# Reading an arginine-rich surface: what a small binder needs, one substitution at a time

What does the binder have to hold on to? It covers a strongly basic patch of a bacterial IS605-family transposase, where arginines stand among histidines and greasy side chains on neighbouring helices and a loop. The binder is a minibinder of 74 residues, with a loop at the start followed by three helices. All the structures here are computed models, and every shift in binding is a prediction, not a measurement.

The target sequence: MKTYRFKLYRSKKNKKLHRLIDVAGRIYNHLIALHRRYYRLYGKHLNVNKLMKHITELKKRRRFAFWNQLGSQAIQDIAQRIERNYKLFFKNQKRGIKTAPPSFKKIRKYKSFTLKQTGYKMLEGNKIIIMGNVYKYSKSRNIEGKIKTLTVKRDLLGYIYIHLTCETKETAVEPRSGKSAT

The starting binder: QDYDVDLTKEEIKEVDEALKKLKKETGKSFKLNRKDYNEVFDIINHYKIFAKKGISKKVIKEMLKQIEEYLDKR

This is the structural model for those sequences.
């Protein structure tokens, strides 16, 4: 697996990606609140599968319809990030290491969302479609291998980057009597 | 950006009923703006989806406590 990182060129359309990252942050904080309320009520951790069932029900309500702008893959990734962070917290707690459980984040500090199979398409040259809009990026390298995920990430200065995680096939020269080409 | 939408009349009634229960339990009255109605409704909604059938007195008590904590700290 290899990750490529490219900066998006500035465009008025980048506002739409900032909006999607803001939506991701709002979902993240809602899921943190939901986890905390569940734990406070039942004394046990809400598992990610049950959480996803609650998310499916919530998305159908008018109040939460705006979550659908992000798509189900990105929402699932948010829930999985939270689950991984809870698992790490519980592991550290068992080891006597003092850490905090996952906590709320300021929306302006929420950094990214991740797409897996759908929601983006690479175009020829330095262009990419993300959630129905075309963006240009600084393509400093050729992209090799099969793209498995796209992460859209912003920094503290408001620049947006695309991170492409690619599965590369082994294309090295097969060893003759033991070793590949040098 | 404001992603909040107006609650339905029935949803507003749910929030108002919860506030009446809170006043009966604690003596506190609160004035809610639009954001507060949405946040209190979200709390109510969470406890409703946690309870499979019927909301027990324990669940209602915890729900009211969460509403009070939000309104005190907002």
């Amino acid at each position: 697996m290899k990750t490529y990182r490219f900066k998006l060129y500035r465009s008025k359309k980048n506002k739409k990606l900032h909006r999607l990252i803001d939506v991701a942050g709002r979902i993240y904080n809602h899921l943190i609140a939901l986890h905390r309320r569940y734990y406070r009520l039942y004394g046990k951790h809400l598992n990610v599968n049950k959480l996803m069932k609650h998310i499916t029900e919530l998305k159908k309500r008018r109040r939460f319809a705006f979550w659908n702008q992000l798509g189900s893959q990105a929402i699932q990734d948010i829930a999985q990030r939270i689950e991984r962070n809870y698992k790490l917290f519980f592991k550290n707690q068992k080891r006597g290491i003092k850490t905090a459980p996952p906590s709320f984040k300021k929306i302006r500090k929420y950094k990214s969302f991740t797409l897996k199979q759908t929601g983006y398409k690479m175009l020829e040259g330095n262009k990419i479609i993300i959630m129905g809009n075309v963006y240009k990026y600084s393509k400093s390298r050729n992209i090799e291998g099969k793209i498995k995920t796209l992460t859209v990430k912003r920094d503290l200065l408001g620049y947006i980057y695309i991170h492409l995680t690619c599965e590369t096939k082994e294309t090295a020269v097969e060893p003759r009597s033991g070793k590949s080409a040098t | 950006q404001d992603y909040d939408v107006d609650l339905t009349k029935e949803e507003i009634k749910e929030v108002d009923e919860a506030l009446k229960k809170l006043k009966k339990e604690t003596g506190k009255s609160f004035k809610l703006n639009r954001k507060d109605y949405n946040e209190v409704f979200d709390i109510i909604n969470h406890y409703k989806i946690f309870a499979k059938k019927g909301i027990s007195k324990k669940v209602i008590k915890e729900m009211l406590k969460q509403i009070e904590e939000y309104l005190d700290k907002r």

Which parts meet? On the target, Arg19, Arg26, Arg37 and Arg40 lie in helices, and Arg61, Arg62 and Arg63 lie in a loop. Leu34, Tyr38, Leu41, Tyr42 and Leu58 add greasy surface, and His30 and His54 add polar spots. In the starting model, the binder's first loop lies along the target's Arg26 and its arginine loop. The binder's helix 2 crosses the middle of the site, with Phe50 against the target's Leu34, Tyr38 and Leu41. Its helix 3 places Glu62 and Glu69 beside the target's Arg40.

## 1. Asp4→Glu

Does an acid on the first loop work as well when it is one carbon longer? The binder's Asp4 forms a salt bridge with the target's Arg63, and the substitution keeps the charge.

This variant is expected to bind about as well as the starting design, which remains the running best. Glu4 holds no steady contact with the target, so the salt bridge is gone from the model. Its loss at so little cost suggests that this bridge adds little to the predicted binding.

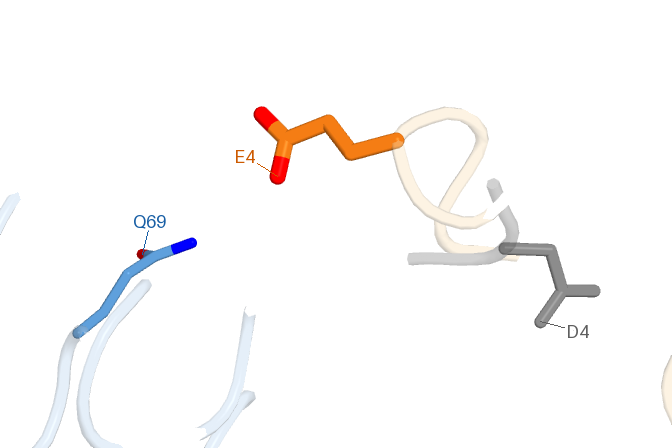
The binder's Asp4→Glu, with the old side chain in gray, the new one in orange and the target's Gln69 in blue; the old binder is laid onto the new pose. Only one of the repeated predictions is pictured each time, with dashes for its possible hydrogen bonds; the text goes by what most predictions agree on, which may be fewer bonds.

## 2. Glu62→Arg

What happens when a charge on helix 3 is reversed? The binder's Glu62 packs on the target's Arg40 and Leu41 and forms a salt bridge with Arg40.

The substitution is expected to hurt, so Glu62 stays. Arg62 only grazes the two target residues that Glu62 had packed against. The likely reason is charge: a positive side chain now faces the target's positive Arg40, where an attraction used to be.

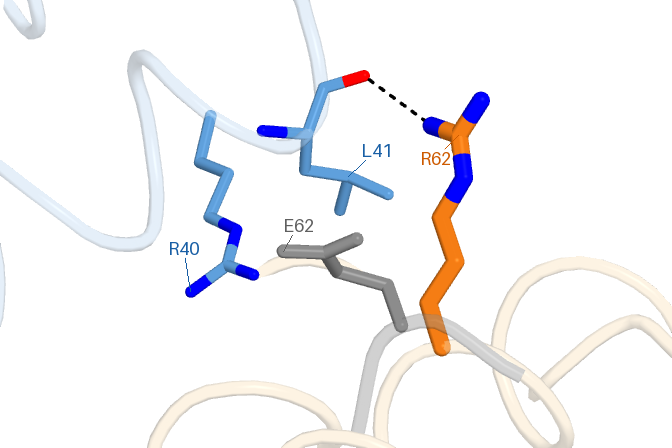
The binder's Glu62→Arg beside the target's Arg40 and Leu41.

## 3. Ile43→Glu

Can a residue that hardly meets the target be made acidic? The binder's Ile43, on helix 2, makes only slight contact with the target's Arg37.

This variant is expected to be a far weaker binder, and the running best does not change. The model finds no reliable placement for Glu43 against the target. Since Ile43 had so little contact to lose, the harm may come from within the binder, where a charge could unsettle a spot that suits a greasy side chain.

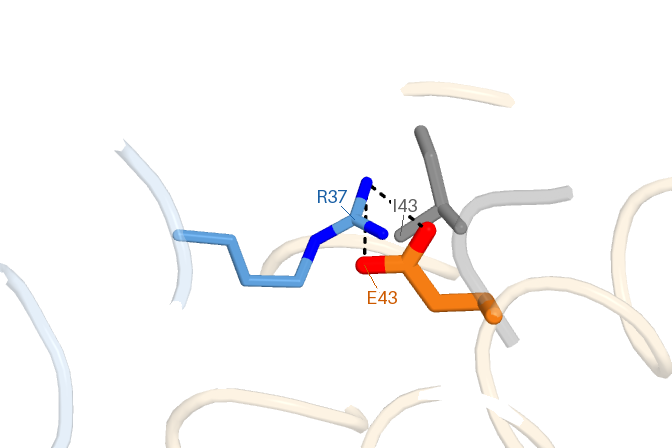
The binder's Ile43→Glu, with the target's Arg37.

## 4. Lys58→Leu

Would a greasy residue serve better than a charged one near the target's Leu41? The binder's Lys58, at helix 3, touches that leucine only lightly.

No real change in binding is expected, and Lys58 is kept. Leu58 meets the target's Leu41 just as lightly as the lysine did. A few contacts shift elsewhere, but with the local contact so alike, a similar prediction is unsurprising.

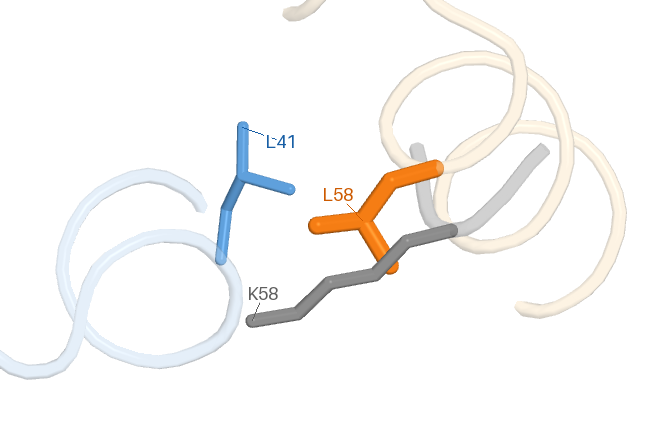
The binder's Lys58→Leu, near the target's Leu41.

## 5. Tyr3→Lys/Asp42→Tyr

What if an aromatic residue leaves the first loop while another arrives on helix 2? The binder's Tyr3 packs on the target's Val23, Arg26 and Phe66. Its Asp42 packs on the target's His30, Arg63 and Phe64, and also forms a salt bridge with Arg63.

Together, the two substitutions are expected to hurt badly, and neither is carried forward. The model gives no trustworthy position for Lys3 or Tyr42. Lys3 brings a positive charge to a basic surface and Tyr42 removes a negative one, so both plausibly work against the site's charge. The pair does not show how much each contributes.

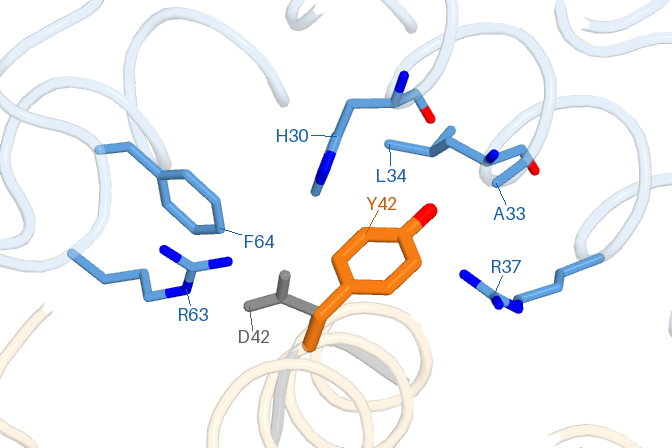
The binder's Asp42→Tyr, with the target's His30, Ala33, Leu34, Arg37, Arg63 and Phe64; the variant is laid onto the earlier design's pose.

## 6. Leu7→Ile/Ile43→Glu

Does a small reshaping of the first loop alter the effect of an acid at position 43? The binder's Leu7 lightly touches the target's Arg62 and Arg63, and Ile43 again has only its faint contact with Arg37.

This variant, too, is expected to be a much weaker binder, so the running best is still the starting design. Neither new side chain is placed with any confidence. Ile43→Glu alone gave a similarly large loss, so it could account for this one. What Leu7→Ile does by itself stays unknown.

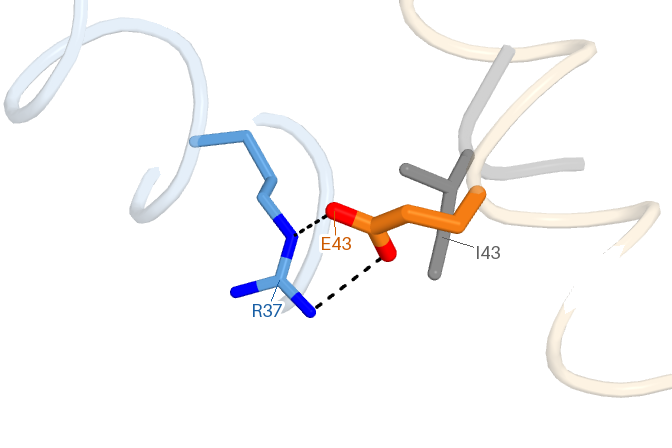
The binder's Ile43→Glu in the paired variant, with the target's Arg37.

## 7. Asn38→Gln

Does a slightly longer amide matter near the arginine loop? The binder's Asn38, on helix 2, packs on the target's Arg63.

The substitution is expected to help, and Gln38 enters the running best. Oddly, Gln38 itself touches Arg63 less than Asn38 did. Other binder residues gain contacts: Thr8 packs on the target's Arg62, Glu11 forms a salt bridge with it, and Phe41 packs on Arg63. Some contacts are lost as well, so the model does not clearly explain the gain.

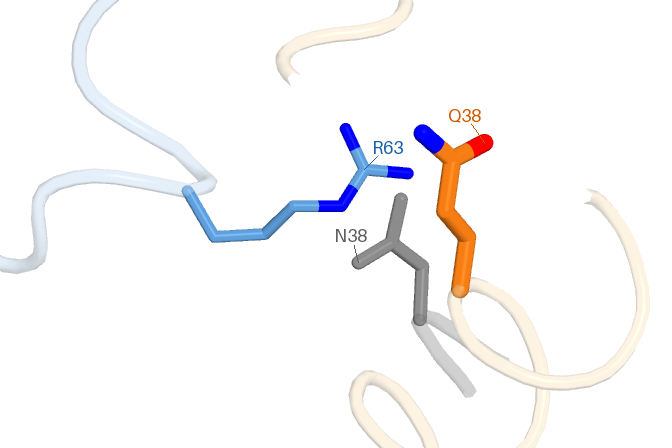
The binder's Asn38→Gln, beside the target's Arg63.

## 8. Ile49→Gln

Can a polar side chain replace a greasy one in the middle of helix 2? The binder's Ile49 packs on the target's His54, Glu57 and Leu58, and its backbone hydrogen-bonds to His54.

The predicted loss is large, and Ile49 stays. Gln49 still packs on the target's His54 but no longer on Glu57 or Leu58, and the backbone hydrogen bond is gone. A polar amide is probably a poor substitute for a greasy side chain next to that leucine.

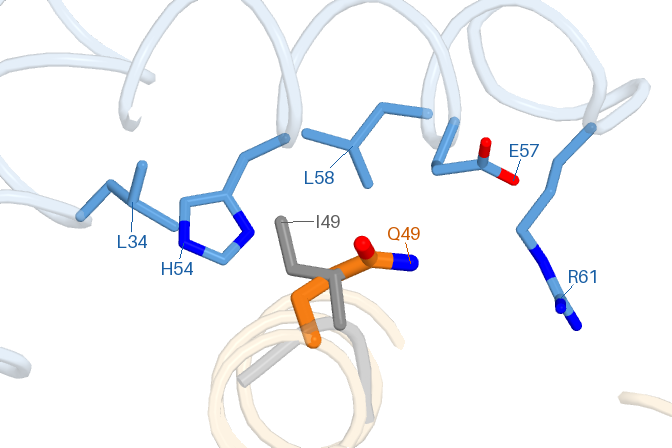
The binder's Ile49→Gln, with the target's Leu34, His54, Glu57, Leu58 and Arg61.

## 9. Phe50→Leu/Glu62→Trp

Must the large greasy contact on helix 2 be aromatic, and can helix 3 do without its acid? The binder's Phe50 packs on the target's Leu34, Arg37, Tyr38, Leu41 and His54. Glu62 packs on the target's Arg40 and Leu41 and forms a salt bridge with Arg40.

The pair is expected to leave binding about where it was, so the running best keeps Phe50 and Glu62. Leu50 packs on the same five target residues, and Trp62 still packs on Arg40 and Leu41, though without the salt bridge. Greasy contact is largely preserved, which may be why little changes, but opposing effects of the two substitutions could also cancel.

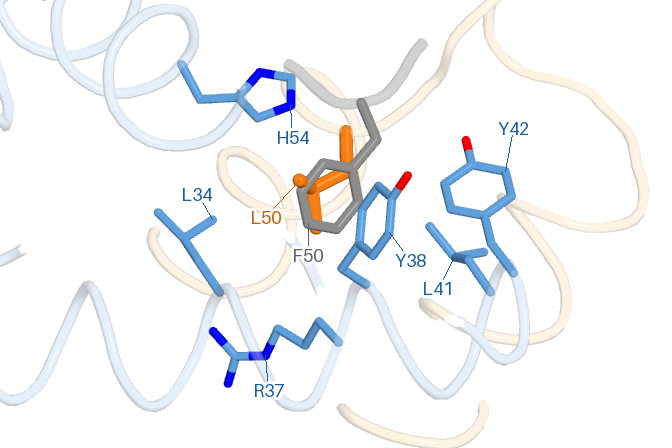
The binder's Phe50→Leu, with the target's Leu34, Arg37, Tyr38, Leu41, Tyr42 and His54.

## 10. Ile44→Val/His46→Asp

What does an acid do at the centre of helix 2, alongside a small trim next door? The binder's Ile44 has no steady contact with the target. Its His46 hydrogen-bonds to the target's His30 and Arg37 and packs on His30 and Leu34.

This variant is expected to be a stronger binder, and both substitutions join the running best. Asp46 forms a salt bridge with the target's Arg37, hydrogen-bonds to His30 and His54, and packs on Leu34 and His54. Val44 still has no steady contact. The new attraction between opposite charges is a likely source of the gain, although the two changes were not tested apart.

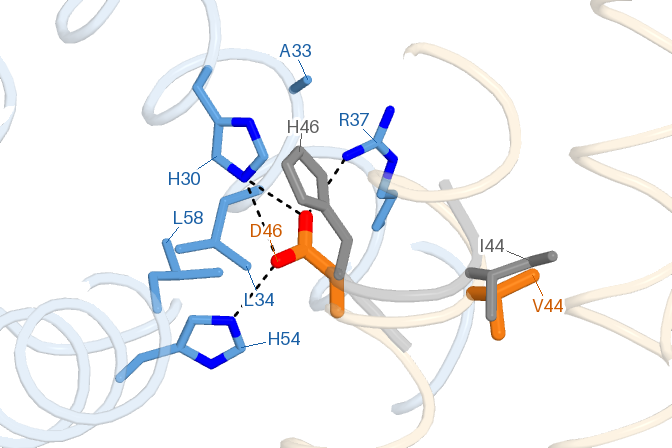
The binder's His46→Asp and Ile44→Val, with the target's His30, Ala33, Leu34, Arg37, His54 and Leu58.

## 11. Gln38→Glu

If position 38 lies near an arginine, is a negative charge better there than an amide? In the current model, the binder's Gln38 packs on the target's Arg63.

The expected binding is much the same, and Gln38 remains. Glu38 packs on Arg63 as well, but no salt bridge appears. Without one, the added charge seems to bring little benefit.

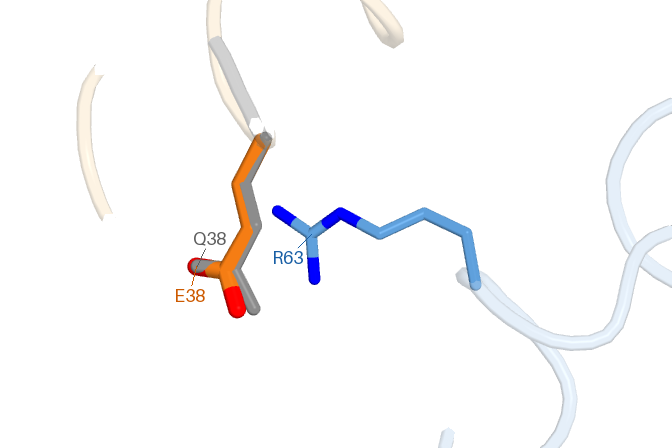
The binder's Gln38→Glu, beside the target's Arg63.

## 12. Asn45→Gln/Phe50→Met

Can helix 2 take a longer amide and a flexible greasy side chain together? The binder's Asn45 hydrogen-bonds to the target's Arg61. Phe50 packs on the target's Leu34, Arg37, Tyr38, Leu41, Tyr42 and His54, and its backbone hydrogen-bonds to Tyr42.

Binding is predicted to hold roughly level, and neither substitution is adopted. Gln45 keeps the hydrogen bond and also packs on the target's Arg61 and Phe64. Met50 keeps the backbone bond and most of the packing but loses Tyr42 and His54 as packing partners. These gains and losses may offset each other, though the pair cannot show it.

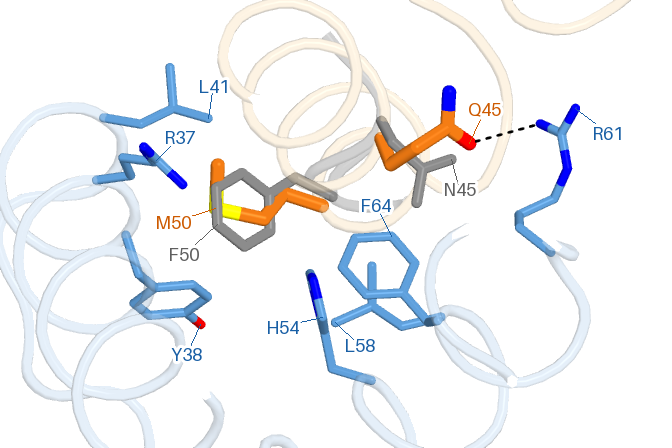
The binder's Phe50→Met and Asn45→Gln, with the target's Arg37, Tyr38, Leu41, His54, Leu58, Arg61 and Phe64.

## 13. Asp4→Tyr

Is an aromatic ring useful where the first loop carries an acid? The binder's Asp4 now packs on the target's Phe66 as well as forming its salt bridge with Arg63.

Little difference is expected, and Asp4 is retained. Tyr4 settles into no steady contact with the target. As with Glu4 earlier, the contacts of Asp4 disappear at no clear cost, which suggests they contribute little.

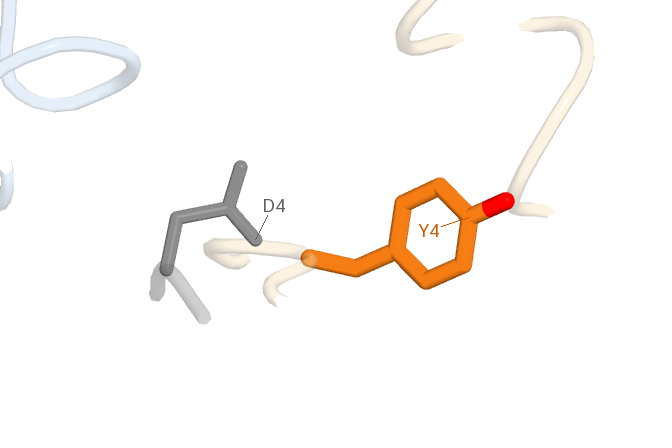
The binder's Asp4→Tyr, with the old binder laid onto the new pose and no target residue close enough to be drawn.

## 14. Ile43→Val

How does position 43 respond to a smaller side chain that is still greasy? The binder's Ile43 still just brushes the target's Arg37.

The variant is expected to match the running best, which keeps Ile43. Val43 brushes Arg37 in the same way. Set beside the large losses predicted with Glu43, this suggests that greasy character matters here more than exact size.

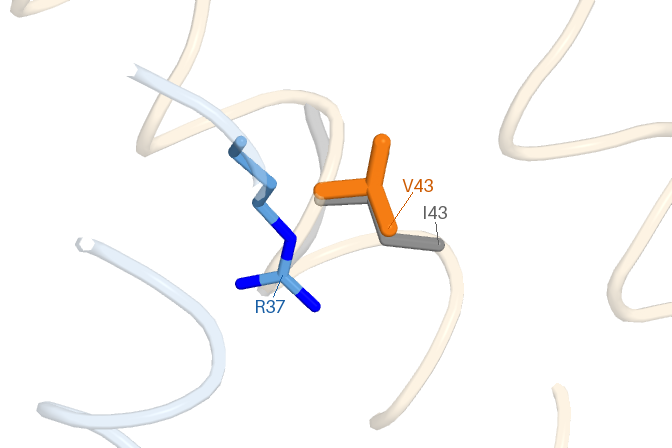
The binder's Ile43→Val, with the target's Arg37.

## 15. Asp46→Glu

Will any acid do at position 46, or does its length count? The binder's Asp46 forms a salt bridge with the target's Arg37, hydrogen-bonds to His30 and His54, and packs on Leu34 and His54.

The longer acid is expected to hurt severely, and Asp46 stays. The model offers no dependable position for Glu46, so its contacts cannot explain the drop. As the charge is unchanged, the extra length is the likely problem.

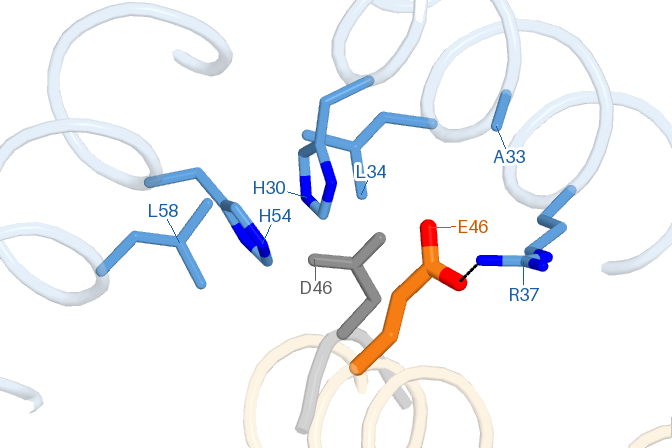
The binder's Asp46→Glu, with the target's His30, Ala33, Leu34, Arg37, His54 and Leu58.

## 16. Phe50→Met/Glu62→Ala

How much is lost when helix 2 gives up its ring and helix 3 its acid? The binder's Phe50 packs on the same six target residues as before, from Leu34 to His54. Glu62 forms a salt bridge with the target's Arg40 and packs on Leu41.

Surprisingly little is lost: binding is expected to be about the same, and the running best stands. Met50 keeps its packing on the target's Leu34, Arg37, Tyr38 and Leu41, along with the backbone hydrogen bond to Tyr42. Ala62 scarcely reaches Leu41 and has no salt bridge. Losing a charge here seems easier to bear than reversing it, as Arg62 did.

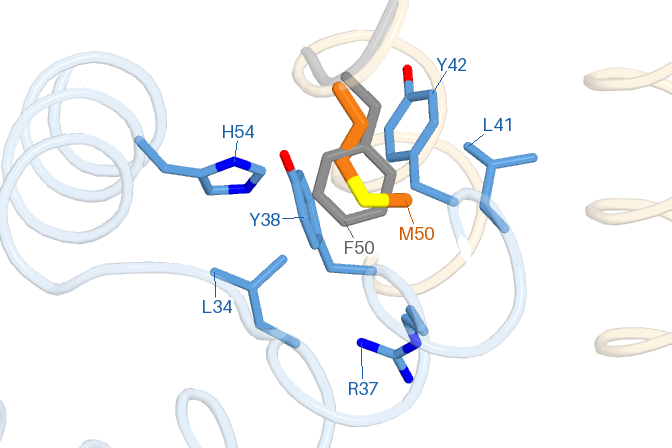
The binder's Phe50→Met, with the target's Leu34, Arg37, Tyr38, Leu41, Tyr42 and His54.

## 17. Glu11→Asn/Glu69→Gln

Can two acids at the edges become neutral? The binder's Glu11, on helix 1, forms a salt bridge with the target's Arg61 and hydrogen-bonds to the backbone of Arg62. Glu69, on helix 3, forms a salt bridge with the target's Arg40.

The double substitution is expected to make no clear difference, and both acids are kept. Neither Asn11 nor Gln69 holds a steady contact. Elsewhere in the binder, Asp6 and Asp42 form salt bridges with the target's Arg61, and Glu39 forms one with Arg63. These new attractions may make up for those lost.

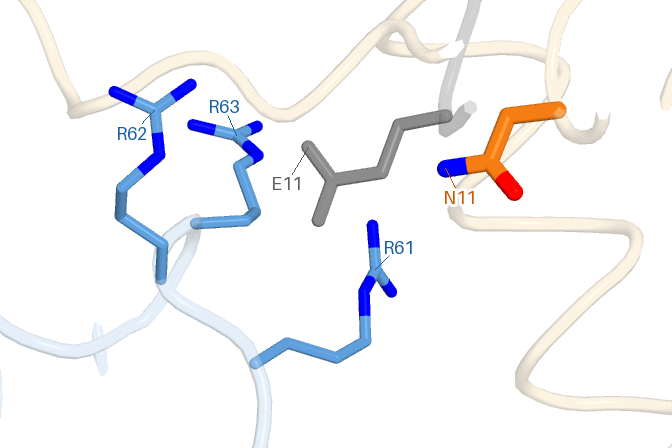
The binder's Glu11→Asn, with the target's Arg61, Arg62 and Arg63.

## Which design comes out best?

The overall best is the variant that carries Asn38→Gln, Ile44→Val and His46→Asp. It is predicted to be a far stronger binder than the starting design.

The final binder: QDYDVDLTKEEIKEVDEALKKLKKETGKSFKLNRKDYQEVFDIVNDYKIFAKKGISKKVIKEMLKQIEEYLDKR

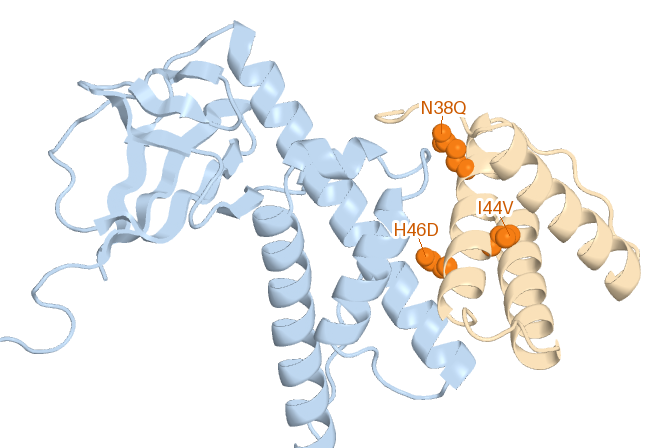
The whole final complex, with the target in pale blue, the binder in pale orange and the side chains that differ from the start as orange spheres.

## What does this target want from a binder?

The predictions favor a greasy centre on helix 2 with a well-placed acid beside it. Position 49 needs a greasy side chain against the target's His54 and Leu58, and a polar one there is costly. Position 50 appears to need greasy bulk but not a ring, since Leu and Met were both tolerated, though only in paired variants. Position 43 should stay greasy, as Ile or Val, and never acidic, even though it barely meets the target.

Position 46 favors Asp, close to the target's Arg37, His30 and His54. The longer Glu is strongly disfavored, while the gain from Asp arrived together with Ile44→Val. At position 38, Gln is favored over Asn, and Glu does about as well as Gln, for reasons the contacts leave unclear.

Around the edges there is more freedom. Position 4 tolerates Asp, Glu or Tyr, and position 58 tolerates Lys or Leu. Neutral residues at 11 and 69 are tolerated together. Position 62 can apparently lose its acid, but a positive charge facing the target's Arg40 should be avoided. Keeping Tyr3 and Asp42 is the cautious choice, because replacing both was very costly and their separate roles are unresolved. On a surface this basic, acids are natural partners, but the predictions suggest that where an acid sits, and how long it is, matters more than how many there are.